# Designing a nanobody against a KTSC domain-containing protein

The target is a KTSC domain-containing protein from Thiopseudomonas alkaliphila.

Target sequence: MSAIKWRPVRGAHNVFETDRGYIVAKVNVAEKYVYTVTAPGAKESFAYLGSREEVVKVIEEHMKGEAE

Starting nanobody, numbered sequentially along the chain: QVQLVESGGGLVQAGGSLRLACIASGRISSDGSMAWFRQAPGKEREFVAAIIFIIGATYYGESVKGRFTISRDNAKNTVYLQMNRLKPEDTAVYFCAATQGLATFYRRPERYDFWGQGTQVTVSS

Predicted complex (target, then binder):
Amino acid sequence: MSAIKWRPVRGAHNVFETDRGYIVAKVNVAEKYVYTVTAPGAKESFAYLGSREEVVKVIEEHMKGEAE
Amino acid sequence: QVQLVESGGGLVQAGGSLRLACIASGRISSDGSMAWFRQAPGKEREFVAAIIFIIGATYYGESVKGRFTISRDNAKNTVYLQMNRLKPEDTAVYFCAATQGLATFYRRPERYDFWGQGTQVTVSS
Repeated sequence: MSAIKWRPVRGAHNVFETDRGYIVAKVNVAEKYVYTVTAPGAKESFAYLGSREEVVKVIEEHMKGEAE
Repeated sequence: QVQLVESGGGLVQAGGSLRLACIASGRISSDGSMAWFRQAPGKEREFVAAIIFIIGATYYGESVKGRFTISRDNAKNTVYLQMNRLKPEDTAVYFCAATQGLATFYRRPERYDFWGQGTQVTVSS
């Protein structure tokens, strides 16, 4: 699988759209960074993660589940 | 090590309300999560509700959305499930579940490390 690329969402601070259509928000809560991940077309996040590496892993896992 | 104990189950008539509590003994990290699942006889466990501690986000199974509310008492290491407008199909054993750290796929029971023994909820017609 090629590397997942992130692009900033226009007009939004700390929100990114991946090249696979996932929305990733990076928020600072209780002095920690938390990444929220929302699948393409979904209205709620399915995962909350502490690192960019974990975000990539969970997106890959989610895409694999969708293909089945 | 975390132990979870559910309470508040019982018998109620349709249209009634119950409030379940799940008390955690031991520490759940501030970025942990807790959830409620339920299991009716002959069925697989069904996701009911989850709360993601660090964000305060709450999520609900489709069959309970608008009727059930999950909440957390920040001071008491306790999570509640307020169940309103109960229906006979809500009859099940309700399980509390928890995991340390940030939640992934929080609707999936295998993502939770700690489980209570369950409390029976029976809704009569």

Every structure and outcome here is computed, and none is measured in an experiment.

## 1. Ala57→Ile

The nanobody's Ala57, in CDR2, only grazes the target's Tyr48. With isoleucine, computed binding is about the same. The larger side chain still only brushes the ring, so its extra bulk seems to go unused. The starting sequence remains the baseline.

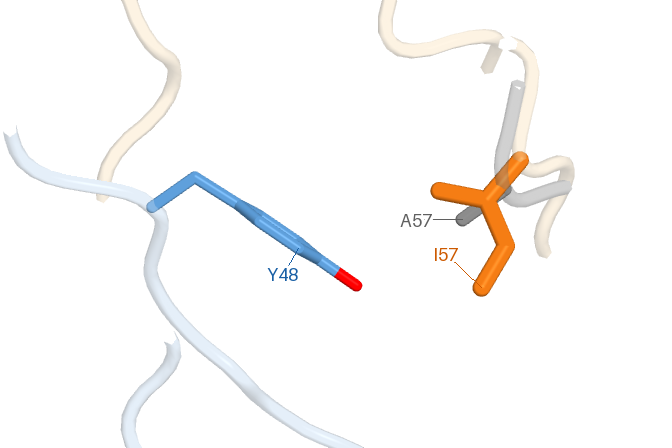
Ala57→Ile beside Tyr48, with the old side chain in gray, the new one in orange and target residues in blue. These views use one predicted model apiece and draw its polar contacts as dashes; the discussion ignores those that don't recur across predictions.

## 2. Thr104→Ile

In CDR3, Thr104 rests against the target's Ala47, Leu49 and Val58. The substitution is computed to be neutral and is not kept. Isoleucine holds on to Leu49 and Val58 but leaves Ala47, and the binder's Phe105 loses its backbone hydrogen bond to the target's Phe46. These losses may offset any benefit of a more hydrophobic side chain.

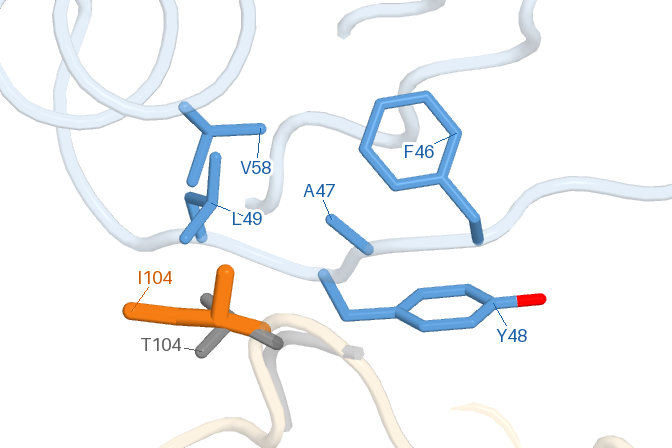
Thr104→Ile with target residues Phe46, Ala47, Tyr48, Leu49 and Val58.

## 3. Ser30→Thr

Ser30 of CDR1 lies just within reach of the target's Lys32. Threonine leaves the modelled interaction essentially unchanged, and the baseline stands. It makes no lasting contact with the target, which suggests that this position is peripheral.

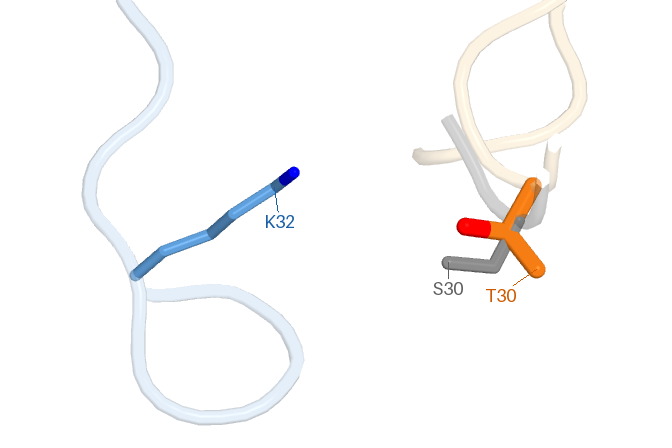
Ser30→Thr near the target's Lys32.

## 4. Ile55→Glu

Ile55, in CDR2, lies against the target's Val29 and Tyr48. Glutamate brings neither a predicted gain nor a loss, so isoleucine stays. The new side chain retains Tyr48 but gives up Val29, while a salt bridge appears between the binder's Lys65 and the target's Glu44. The changes may cancel, or the Val29 contact may matter little.

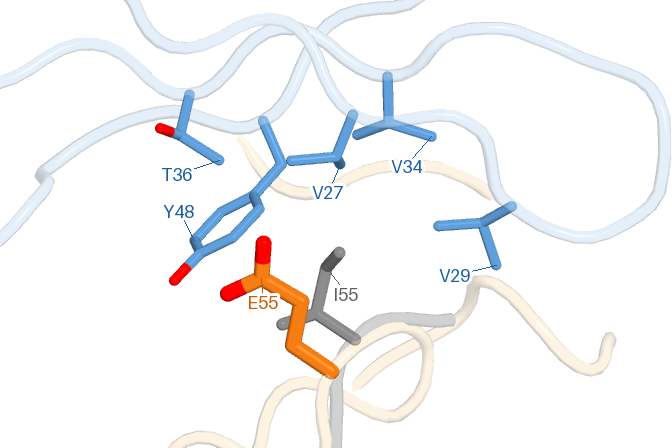
Ile55→Glu with target residues Val27, Val29, Val34, Thr36 and Tyr48.

## 5. Ile52→Leu

Another CDR2 residue, Ile52, presses on the target's Tyr48. Leucine is predicted to impair binding and is discarded. The complex can no longer be modelled with confidence, so there are no reliable contacts to explain the loss. Because the two residues are isomers, shape may matter here: isoleucine branches closer to the backbone.

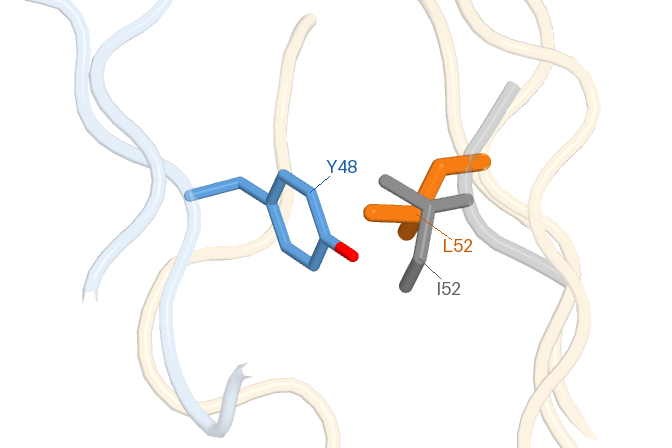
Ile52→Leu next to the target's Tyr48.

## 6. Phe105→Val

Phe105 in CDR3 touches the target's Phe46 and its helix residues Val58, Glu61 and His62, and shares a backbone hydrogen bond with Phe46. With valine, computed binding goes up, and this design becomes the baseline.

Valine keeps only the packing against Phe46 and Val58, but its neighbors rearrange. The binder's Leu102 trades Tyr48 for packing and a backbone hydrogen bond with Gly50. Thr104 leaves Ala47 and Val58 and bonds to the backbone of Tyr48. The smaller side chain probably lets CDR3 settle better along the target's strand.

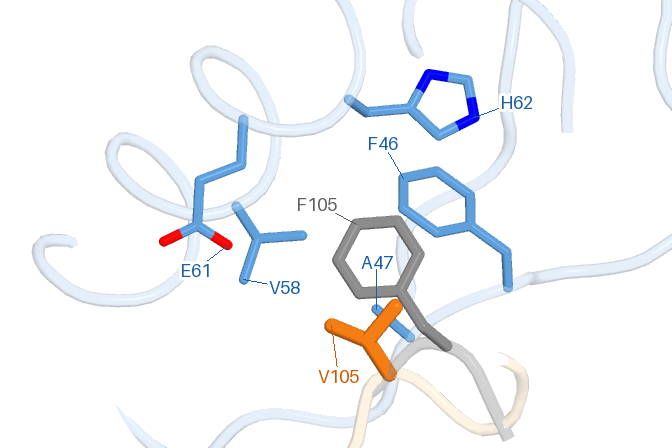
Phe105→Val with target residues Phe46, Ala47, Val58, Glu61 and His62.

## 7. Ile52→Pro

This design changes the binder's Ile52, still seated against the target's Tyr48. The result is a large predicted loss, and isoleucine is retained. No trustworthy binding arrangement emerges, so the cause is uncertain. Proline restricts the backbone and lacks an amide hydrogen, which could distort the base of CDR2.

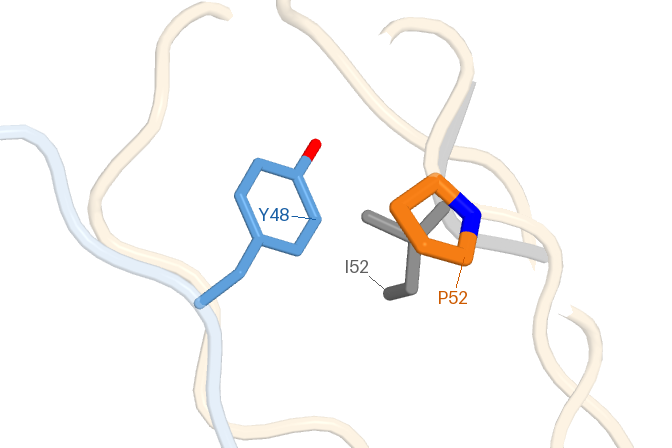
Ile52→Pro next to the target's Tyr48.

## 8. Tyr59→His

Tyr59 of CDR2 contacts the target's Glu44 and Tyr48, forming a hydrogen bond with the latter. With histidine, the modelled interaction gets much stronger, giving a new baseline.

His59 packs against both residues and now hydrogen-bonds to both. The binder's Ala57 and Tyr106 also close in on Tyr48, and its Lys65 forms a salt bridge with Glu44. A compact ring able to donate and accept hydrogen bonds plausibly suits this polar spot and lets its neighbors approach.

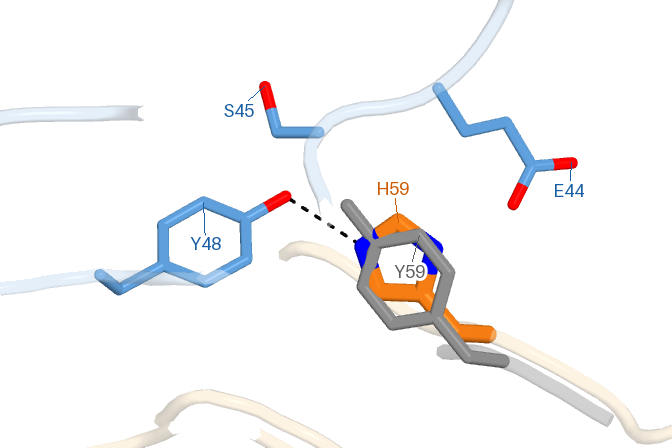
Tyr59→His with target residues Glu44, Ser45 and Tyr48.

## 9. Tyr106→Leu

Tyr106, in CDR3, lies across the target's Ser45, Phe46 and Tyr48. It hydrogen-bonds to the backbone of Ser45, and its own backbone bonds to that of Phe46. Leucine is predicted to bind about equally well and is not adopted.

It keeps the packing and backbone bond with Phe46 but loses Ser45 and Tyr48. Elsewhere, the binder's Ile55 reaches Val34, Ala103 gains a backbone bond with Tyr48, and His59 stops packing against Glu44. An aromatic ring thus appears dispensable when another hydrophobic side chain covers Phe46.

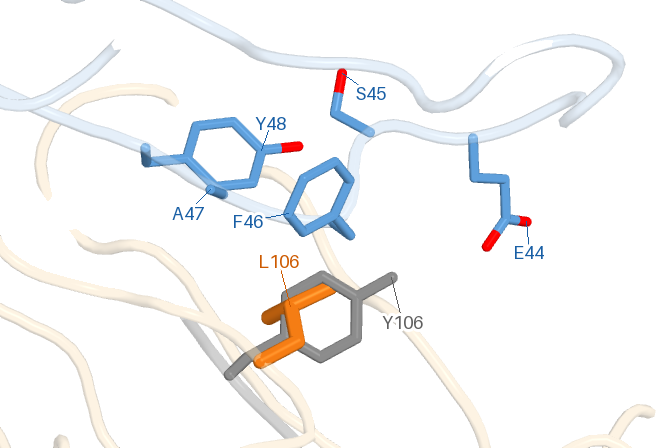
Tyr106→Leu with target residues Glu44 through Tyr48.

## 10. Leu102→Thr

The CDR3 residue Leu102 sits against the target's Val34, Leu49 and Gly50, with a backbone hydrogen bond to Gly50. Computed binding holds steady with threonine, and the baseline is unchanged.

Thr102 only skims the target, and the salt bridge from the binder's Arg111 to the target's Glu54 disappears. The binder's Ala103 takes up contact with Leu49, which may compensate, although the contacts do not fully explain the tolerance.

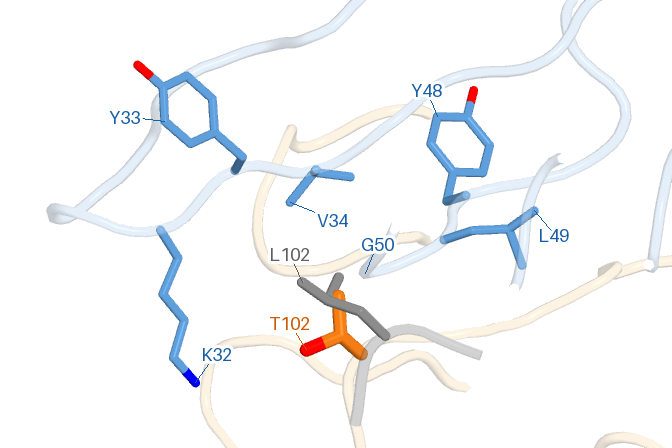
Leu102→Thr with target residues Lys32, Tyr33, Val34, Tyr48, Leu49 and Gly50.

## 11. Tyr106→Asn

Asparagine replaces the binder's Tyr106, which covers the target's Ser45, Phe46 and Tyr48. The substitution is computed to be strongly unfavorable and is dropped.

Asn106 retains only the backbone bond with Phe46. The His59 packing against Glu44 and the Arg111 bridge to Glu54 also go, but each has vanished before without a predicted cost. The likelier cause is that a small polar side chain cannot cover Phe46 as leucine does.

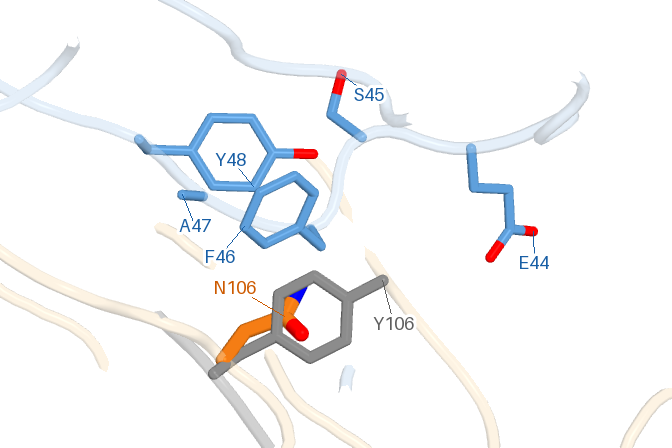
Tyr106→Asn with target residues Glu44 through Tyr48.

## 12. Thr104→Ile

In the baseline carrying Val105 and His59, the binder's Thr104 meets the target through a backbone hydrogen bond with Tyr48. Isoleucine is now predicted to improve binding and is carried forward.

Ile104 preserves that bond and adds packing against Tyr48, although the binder's Tyr106 loses its backbone bond with Phe46. The same substitution was neutral in design 2. The intervening changes have probably repositioned the loop so that a larger hydrophobic side chain can make use of Tyr48.

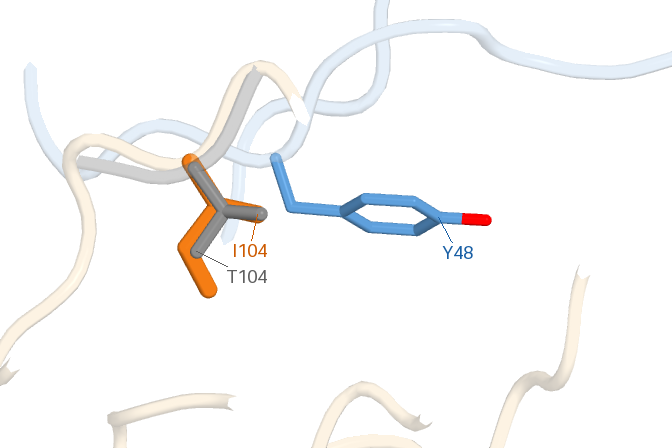
Thr104→Ile beside the target's Tyr48.

## 13. Tyr106→Pro

The binder's Tyr106 still spans the target's Ser45, Phe46 and Tyr48 and hydrogen-bonds to the Ser45 backbone. With proline, computed binding goes down sharply, so tyrosine stays.

Pro106 touches only Tyr48. The binder's Val105 also comes away from Val58, His59 stops packing against Glu44, and Arg111 loses Glu54. Phe46 is again left without cover from this position, and proline's rigidity may disturb the loop as well.

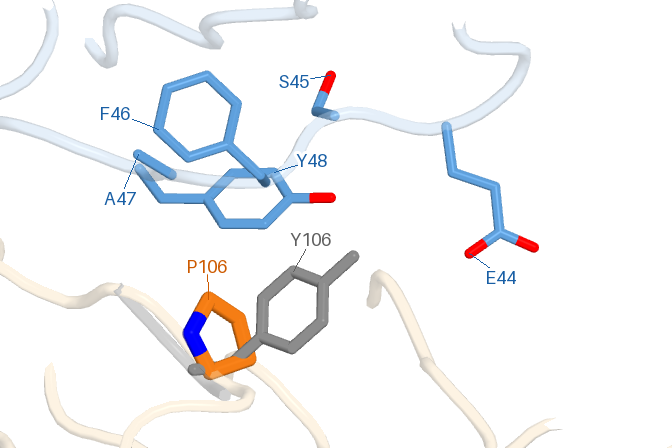
Tyr106→Pro with target residues Glu44 through Tyr48.

## 14. Ile55→Tyr

In the current baseline, the binder's Ile55 contacts just the target's Tyr48. Tyrosine makes no appreciable difference to predicted binding and is set aside. Its ring reaches Val27 and Thr36 as well as Tyr48, yet the wider contact brings no benefit. Together with the glutamate result, this suggests a permissive position.

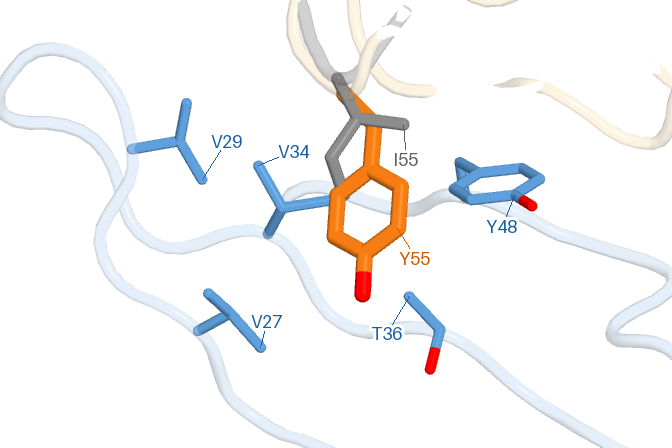
Ile55→Tyr with target residues Val27, Val29, Val34, Thr36 and Tyr48.

## 15. Ile104→Pro

The binder's Ile104 both packs against the target's Tyr48 and bonds to its backbone. The modelled interaction gets far weaker with proline, and the baseline is kept.

The backbone bond survives, but the packing shifts to Leu49 and the binder's Arg111 loses its bridge to Glu54. Since threonine also lacked the Tyr48 packing, these changes hardly account for so large a drop. Proline may strain this part of CDR3.

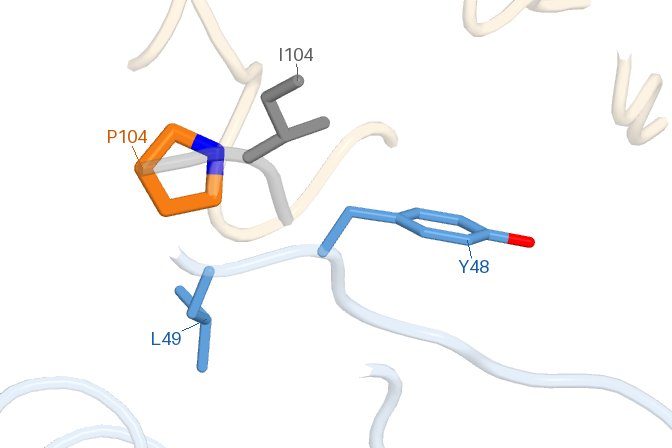
Ile104→Pro with target residues Tyr48 and Leu49.

## 16. Tyr106→Lys

Lysine takes the place of the binder's Tyr106, whose ring lies over the target's Ser45, Phe46 and Tyr48. This brings a steep predicted loss and is not kept.

Lys106 leaves that patch and only grazes the target's Glu68. The binder's His59 loses hold of Glu44, and Leu102 loses its backbone bond with Gly50. New contacts from Leu102 and Ala103 to Tyr48, and from Ile104 to Val58, do not make up for it. A charged side chain seems poorly suited to covering Phe46.

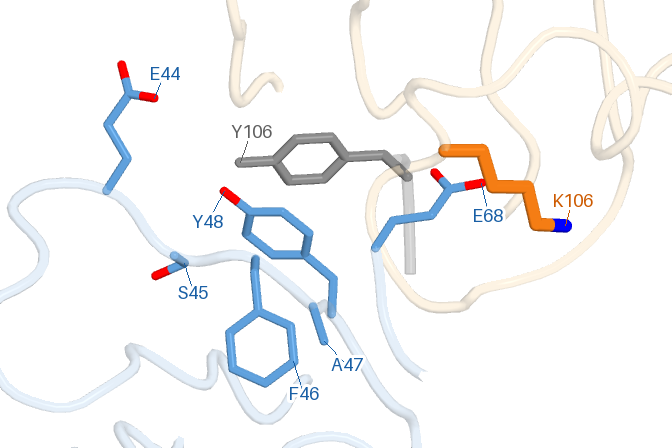
Tyr106→Lys with target residues Glu44 through Tyr48, and Glu68.

## What the predictions favor

The best design is design 12, which carries Tyr59→His + Thr104→Ile + Phe105→Val. Its interface is modelled with confidence, and it is predicted to bind far better than the starting nanobody.

Final sequence: QVQLVESGGGLVQAGGSLRLACIASGRISSDGSMAWFRQAPGKEREFVAAIIFIIGATHYGESVKGRFTISRDNAKNTVYLQMNRLKPEDTAVYFCAATQGLAIVYRRPERYDFWGQGTQVTVSS

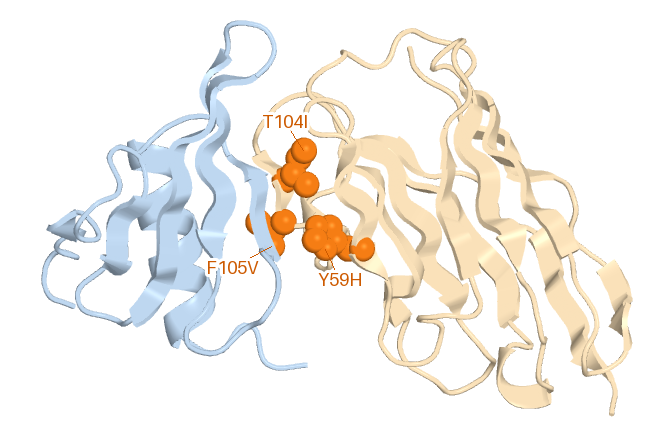
The final complex, with the target in pale blue, the nanobody in pale orange and the side chains that differ from the start as orange spheres.

The predictions favor a binder that surrounds the target's Tyr48, covers Phe46 and hydrogen-bonds to the backbone alongside them. In CDR2, that means keeping isoleucine at 52 and placing histidine at 59, where it can bond to both Glu44 and Tyr48. In CDR3, it means a compact valine at 105 against Phe46 and Val58, isoleucine at 104 once Val105 and His59 are in place, and a sizable hydrophobic residue such as tyrosine or leucine at 106.

Around this core, the binder's Ile54 packs against Val29, Lys32 and Val34, while salt bridges join its Asp31 to Lys32, Arg107 to Glu44, and Arg111 to Glu54 and Glu61. These binder residues were never substituted, so their individual worth is unknown. Positions 30, 55, 57 and 102 tolerate the substitutions tried, without a predicted gain.

The predictions argue against proline at 52, 104 or 106, leucine at 52, and asparagine or lysine at 106.